Sequence swaps in a minibinder against archaeal translation initiation factor 5A

Target, translation initiation factor 5A: MKEMAEVRELKENRYIIIDEEPCKILSIATSKPGKHGEAKARIDAVGIFDNQKRSVIYPVKHKVAIPIIEKKTAQVISVRGDKVQLMDMETYETFDMDIPEEFKGKIEEGKEIEYLQAMGKKKITRI

Starting minibinder, 65 residues: GNMVFIYELAEKAYEEIKRKGGKKLSKEELREIARRYFPEFDDEDDFEFAFDKFYELYVEKVLLQ

Co-folded model of the target and the binder:
């Protein structure tokens, strides 16, 4: 499910969908109106899950999709090398994830962590 | 609306450079290539925003690699 917003409403650290990928806005700045009098926004963003940079120029009145971001909690069931097995604390579903470099060696079995879910993808955000 | 996807355009411009044998190009020569691949911008600041991303790609793929 997606919400729609006008580009003029966007701010740094908010999220938009670019080319079907949820992205976090790194910077946004409005340009001068073009020949037809409409201001445009220059947007730098990074994909939440693929970490790829994206830069776009959109008219400020253009509507973009906003992803539904869920902040969820999971318990660490096991840690095996570069992978962790998690259990969602609401649904009790288990799933495996690669451990992000920033958290390697810091994840403890039995502890609760936060993860982010959007558009069918998951990312560990806090341990 | 008229959306511009900068890295997609920059990759297309880079493929021309790659296809033509990879000699080092001046920044002004790169601007000329970008003008052929990017849409016409009424605001030169929009062109410069797009060009900066293309130049960043060029530096990464040609000068550092």
């Amino acid at each position: 499910m997606k919400e729609m917003a006008e580009v003029r409403e966007l701010k740094e650290n908010r999220y938009i969908i670019i080319d079907e990928e949820p992205c976090k806005i790194l910077s946004i700045a409005t340009s001068k109106p073009g020949k037809h009098g409409e201001a445009k926004a220059r947007i730098d963003a990074v994909g939440i899950f693929d970490n790829q940079k994206r830069s776009v120029i959109y008219p400020v009145k253009h509507k973009v999709a906003i992803p539904i971001i869920e902040k969820k909690t999971a318990q660490v069931i096991s840690v095996r090398g570069d992978k962790v097995q998690l259990m969602d604390m609401e649904t009790y579903e288990t799933f495996d994830m690669d451990i992000p470099e920033e958290f390697k060696g810091k994840i403890e079995e039995g502890k609760e962590i936060e993860y982010l879910q959007a558009m069918g993808k998951k990312k560990i955000t806090r341990i | 609306g008229n959306m511009v996807f900068i890295y997609e355009l920059a990759e297309k411009a880079y493929e021309e450079i790659k296809r033509k044998g990879g000699k080092k190009l001046s920044k002004e020569e790169l601007r000329e290539i970008a003008r052929r691949y990017f849409p016409e911008f009424d605001d030169e600041d929009d062109f410069e925003f797009a060009f900066d991303k293309f130049y960043e790609l060029y530096v990464e793929k040609v000068l550092l690699q």

The site lies mainly on the target's strands at K40 to D44 and K53 to P59, with D19 and H62 in nearby loops. It combines hydrophobic V56 and I57, polar S55, several basic side chains and the acidic D19 and D44.

All structures and outcomes here are computed predictions, not measurements. Each round makes one or more swaps in the parent sequence, the best binder so far.

1. Problem: Binder Y7, in helix 1, lies against target K53, R54 and S55. Is Y7Q likely to gain or lose affinity? Solution: Likely neither; predicted affinity holds, and the parent sequence stays. Q7 gives up target K53 but keeps R54 and hydrogen-bonds to the backbone and side chain of S55, which may offset losing the ring. Elsewhere, binder D42 releases target K35.

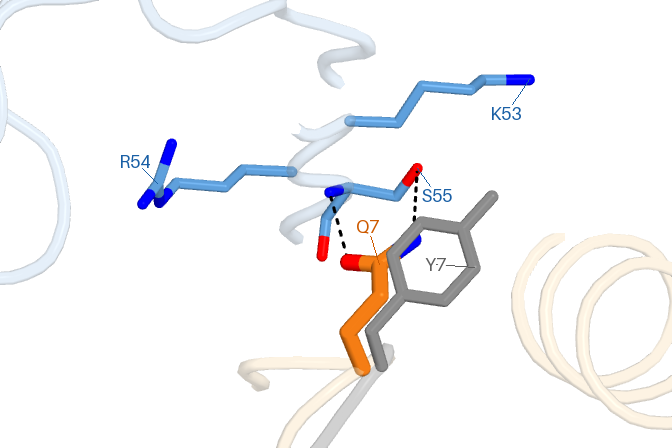
Y7Q beside target K53, R54 and S55, with the old side chain gray, the new one orange and target residues blue. The close-ups each come from a single predicted structure, whose polar contacts are dashed; the discussion ignores those that don't recur across predictions.

2. Problem: Binder V4, in the opening loop, makes a backbone hydrogen bond with target I57. I6, in helix 1, makes another with target S55 and rests on S55, V56 and I57. What effect does V4T/I6L have on affinity? Solution: Predicted affinity decreases sharply. No reliable bound arrangement emerges. These modest changes suggest a segment sensitive to side-chain shape or polarity, but their effects cannot be separated.

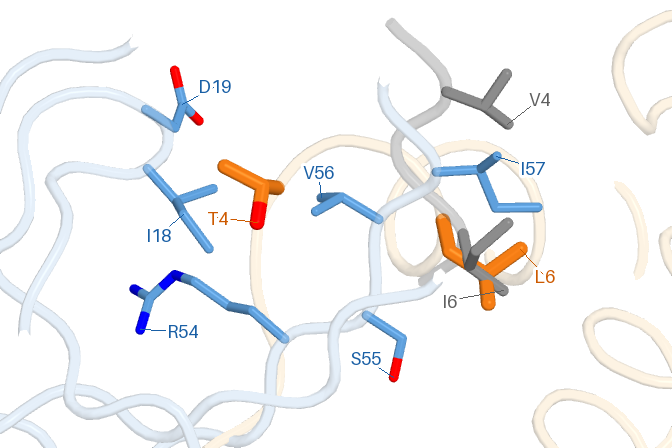
V4T/I6L overlaid on the parent's pose, with target I18, D19 and R54 to I57.

3. Problem: Binder F49, in helix 3, covers target R42, D44, S55 and I57. How would F49D change engagement? Solution: It greatly weakens predicted engagement, leaving the binder's placement uncertain. Aspartate probably fails to fill the ring's space and brings a negative charge close to target D44.

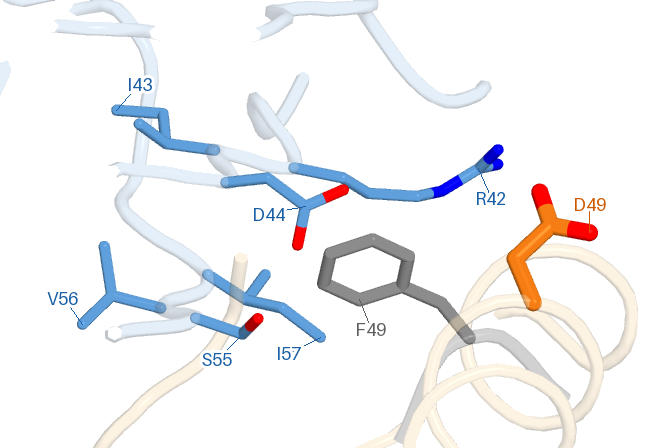
F49D overlaid on the parent's pose, with target R42 to D44 and S55 to I57.

4. Problem: In helix 3, binder D46 forms a salt bridge with target R42, hydrogen-bonds to S31 and touches I57. Binder E56 only grazes target K53. How does D46N/E56L compare with the parent sequence? Solution: It probably underperforms the parent. Its contacts cannot be assigned reliably. Removing the charge that faces target R42 is a plausible cause, although E56L may contribute.

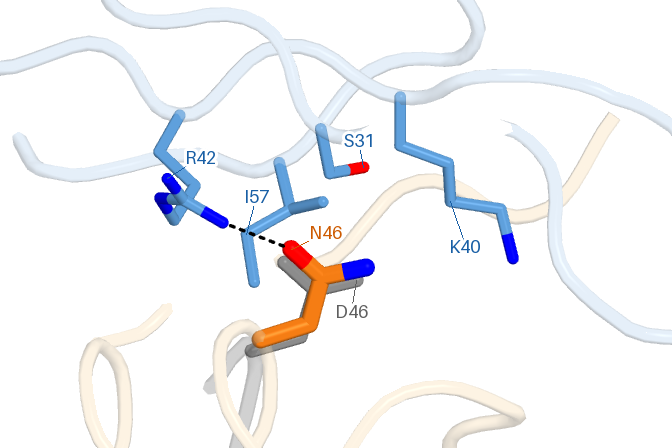
D46N with target S31, K40, R42 and I57.

5. Problem: Binder D46 still meets target S31, R42 and I57 in the parent sequence. What happens to binding with D46P alone? Solution: It likely goes far down, and the prediction settles on no dependable pose. Proline removes the carboxylate and lacks a backbone amide hydrogen, so it may both break the salt bridge and disturb helix 3.

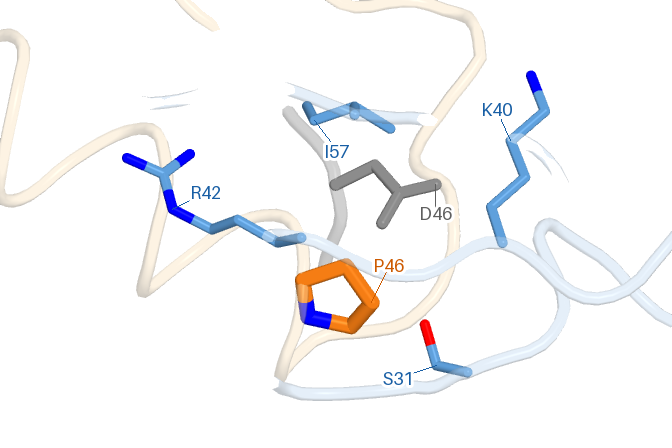
D46P with target S31, K40, R42 and I57.

6. Problem: Binder I6 sits on target S55 to I57, while D45, in helix 3, just brushes target R42. Is I6Y/D45G likely to gain or lose affinity? Solution: It is predicted to lose a great deal, with no clear docking position. Tyrosine may be too bulky against the strand, and glycine may loosen the helix; either could be responsible.

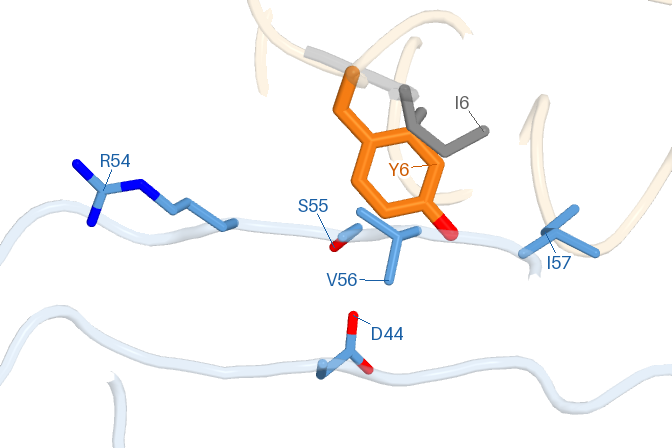
I6Y overlaid on the parent's pose, with target D44 and R54 to I57.

7. Problem: Binder S26 lies in a loop and makes no lasting contact with the target. What effect does S26T have on affinity? Solution: No discernible effect is predicted, and the parent sequence stays. T26 also remains off the interface, which probably explains the tolerance. Binder D42 again lets go of target K35 without evident cost.

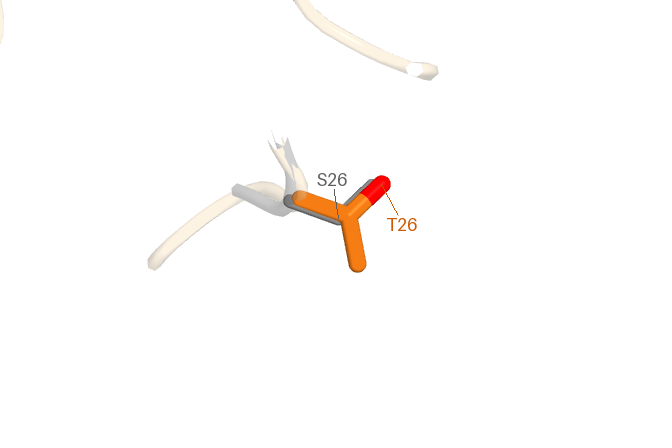
S26T, with no target residue near enough to draw.

8. Problem: Binder V4 bonds to target I57 through its backbone. How would V4L change engagement? Solution: It severely weakens modelled engagement, and no trustworthy complex results. A backbone bond alone does not explain this, since leucine could make it too. Valine's compact hydrophobic side chain may help shape the loop.

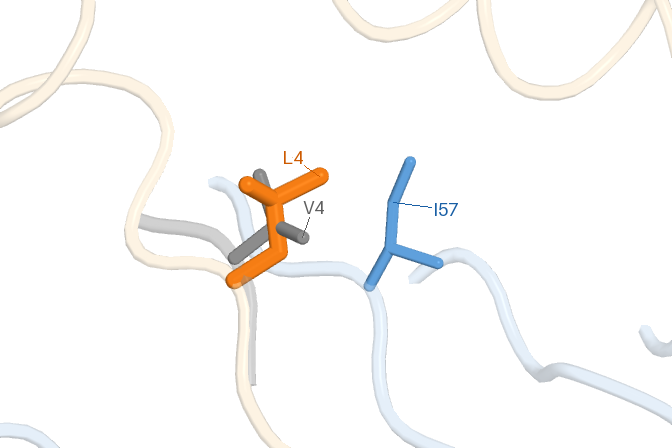
V4L with target I57.

9. Problem: Binder F5, in the opening loop, leans on target I18 and V56. How does F5N compare with the parent sequence? Solution: It probably outperforms the parent, and is carried forward. N5 lies against target R54 and hydrogen-bonds to the S55 backbone. Binder D42 and D46 gain salt bridges with target K40, while V4 loses its backbone bond and D42 loses its contact with target G34 and its bond to K35. A small amide may suit the exposed strand backbone and let the binder settle differently.

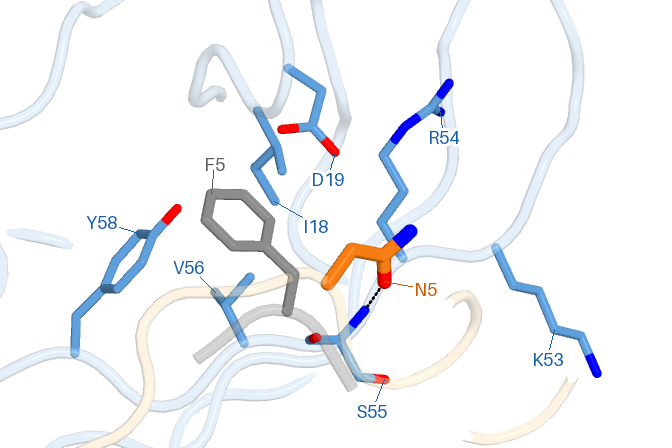
F5N with target I18, D19, K53 to V56 and Y58.

10. Problem: Binder Y7 rests along target K53, R54 and S55, and L64, in helix 3, has no regular target partner. What happens to binding with Y7E/L64E? Solution: It likely drops steeply, and the bound geometry is unresolved. Glutamine is tolerated at position 7 in round 1, so losing the ring seems an insufficient explanation. Added negative charge at either position may be the cause.

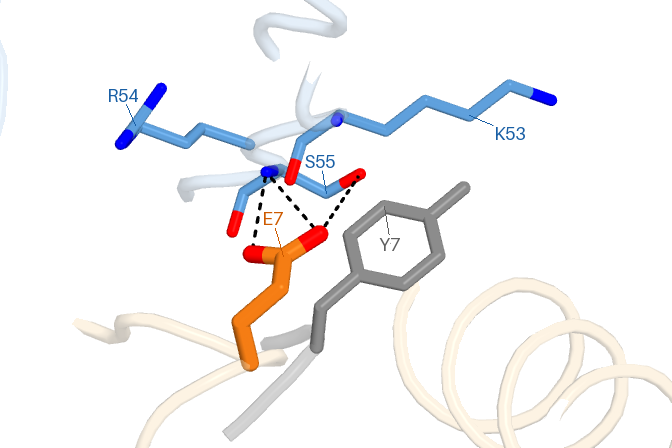
Y7E with target K53, R54 and S55.

11. Problem: Binder E8, in helix 1, sits near target D19, also an acid, and loop residue F41 touches target I57. Is E8K/F41Y likely to gain or lose affinity? Solution: It is predicted to gain a great deal, and both swaps enter the parent sequence. K8 forms a salt bridge with target D19, while Y41 keeps the I57 contact. Turning repulsion into attraction is a likely reason, though neither swap is tested alone.

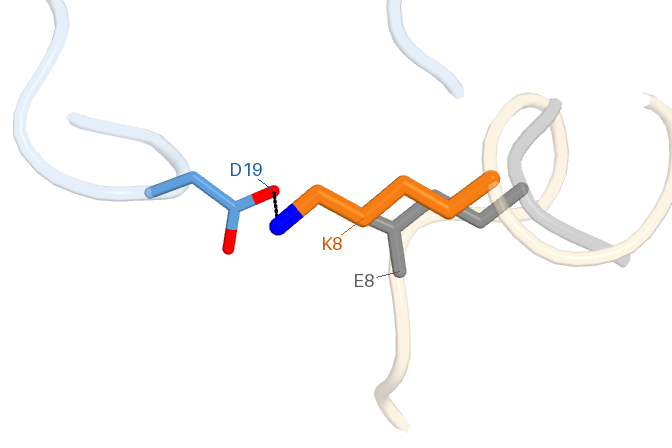
E8K with target D19.

12. Problem: Binder I6 now contacts target S55 and I57, keeping its backbone bond, and F49 spans target R42, D44, S55 and I57. What effect does I6Q/F49R have on affinity? Solution: Predicted affinity decreases sharply, and the binder cannot be placed with confidence. Both swaps put polar groups where hydrophobic ones cover target I57, and arginine may also repel target R42. Their shares of the loss are unknown.

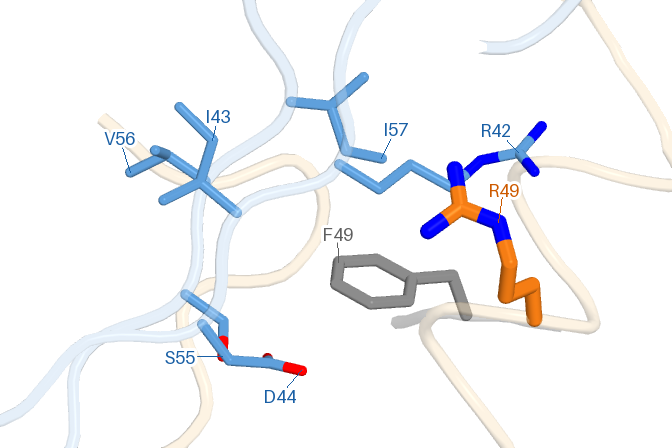
F49R overlaid on the parent's pose, with target R42 to D44 and S55 to I57.

13. Problem: Binder I6 lies on target S55 and I57, while D46 pairs with target K40 and R42 and touches I57. How would I6N/D46W change engagement? Solution: It greatly weakens predicted engagement. N6 keeps the backbone bond and adds hydrogen bonds to target S55, but leaves I57. W46 spreads over target S31, P33, K40, R42 and I57 without salt bridges. Binder Y41 also leaves target I57, and binder D43 trades its R42 bridge for contact with P33. The new contacts apparently cannot replace the lost charge pairing and hydrophobic fit.

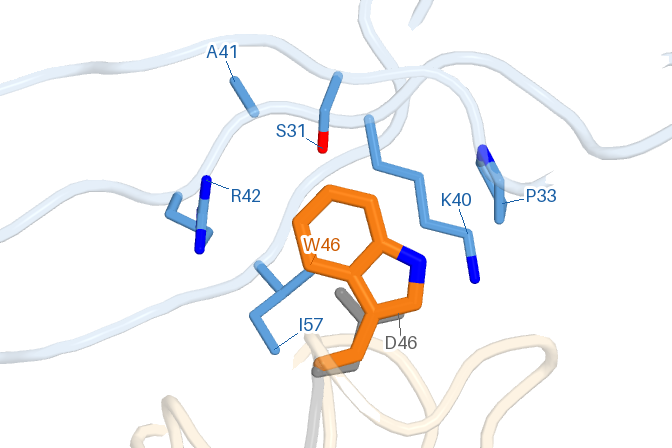
D46W with target S31, P33, K40 to R42 and I57.

14. Problem: Binder I6 meets target S55 and I57. Binder K53, in helix 3, forms a salt bridge with target D44 and touches S55. How does I6L/K53W compare with the parent sequence? Solution: It probably falls far short, and yields no credible pose. Tryptophan cannot keep the salt bridge, and leucine may fit the strand less well than isoleucine. As in round 2, I6L has a companion, so its own cost is uncertain.

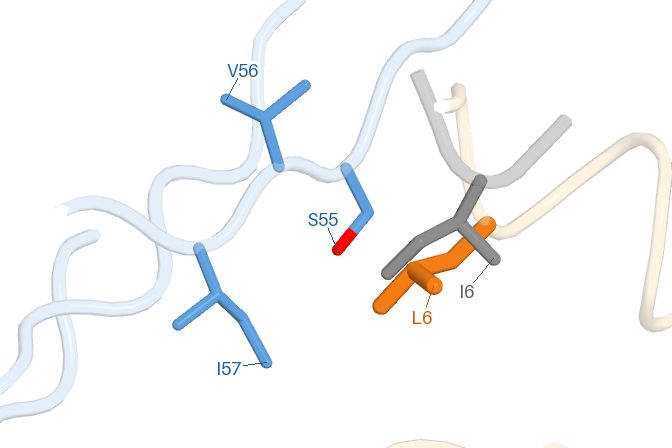
I6L with target S55, V56 and I57.

15. Problem: Binder N2, in the opening loop, scarcely reaches target I57, and F49 covers target R42, D44, S55 and I57. What happens to binding with N2V/F49Y? Solution: It likely goes up, and both swaps are kept. V2 remains peripheral. Y49 leaves target S55 but holds R42, D44 and I57, adding a hydrogen bond to D44. Binder D43 loses its bridge to target R42. Keeping the ring while adding a hydroxyl plausibly explains the gain, though V2 may contribute.

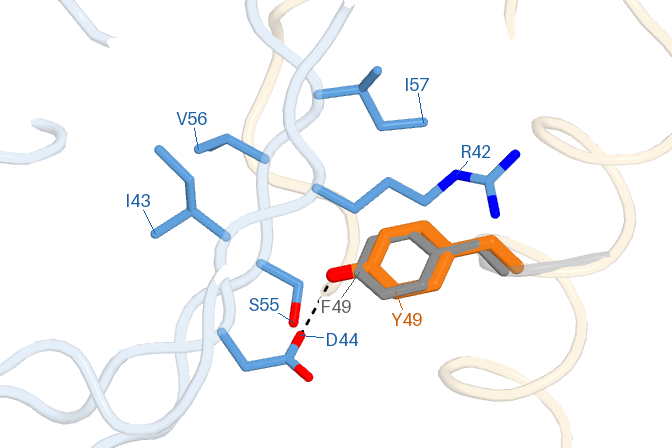
F49Y with target R42 to D44 and S55 to I57.

16. Problem: Binder V2 lightly contacts target I57, and V4 now only skims target S55 and V56. Is V2N/V4T likely to gain or lose affinity? Solution: It is predicted to lose heavily, so the parent sequence stays. N2 touches and hydrogen-bonds to target H62, T4 grazes target S55, and Y49 gains a bond to that serine. These contacts do not explain the loss. A structural role for V4 would fit rounds 2 and 8, but V2N may matter too.

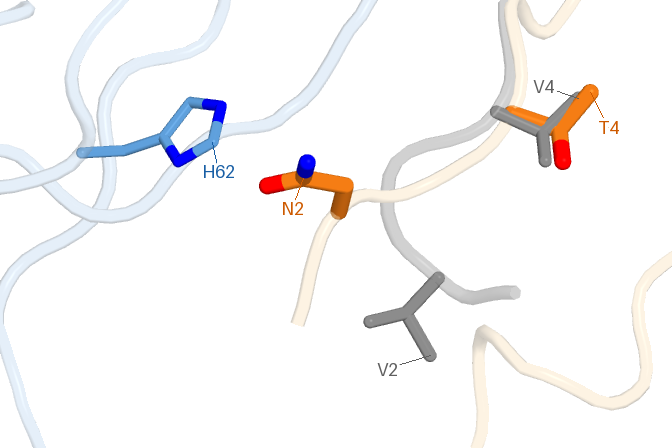
V2N/V4T with target H62, the parent binder overlaid on the variant's pose.

The best design overall comes from round 15 and carries N2V/F5N/E8K/F41Y/F49Y. Its interface is confidently modelled, and it is predicted to bind far better than the start.

Final sequence: GVMVNIYKLAEKAYEEIKRKGGKKLSKEELREIARRYFPEYDDEDDFEYAFDKFYELYVEKVLLQ

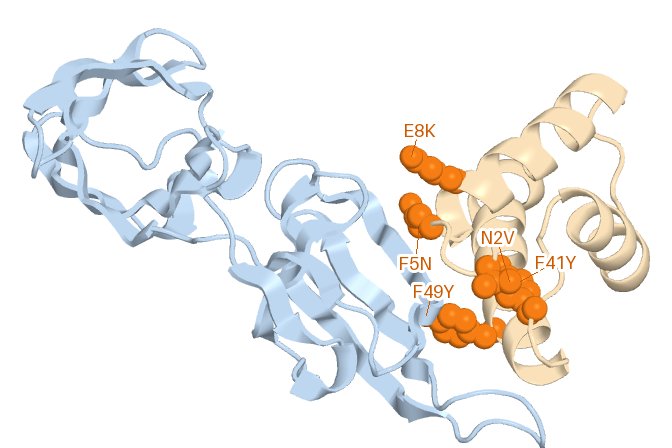
The final complex, with the target pale blue, the binder pale orange and side chains that differ from the start as orange spheres.

The predictions favor a binder that hydrogen-bonds to the backbone of target S55 and surrounds I57 with hydrophobic surface. On the binder, that means asparagine at 5, isoleucine at 6 and aromatic rings at 41 and 49, where Y49 can also bond to target D44. Valine is preferred at 4 despite its slight contact, while position 7 accepts tyrosine or glutamine.

Around this center, the predictions favor complementary charges: binder K8 opposite target D19, binder D42, D43 and D46 at the target's K40 and R42 patch, binder K53 opposite target D44, and binder E56 opposite target K53. Single swaps argue against leucine at 4, proline at 46 and aspartate at 49. Paired swaps suggest, less directly, avoiding an acid at 8, replacements for I6, and the loss of charge at binder positions 46 and 53.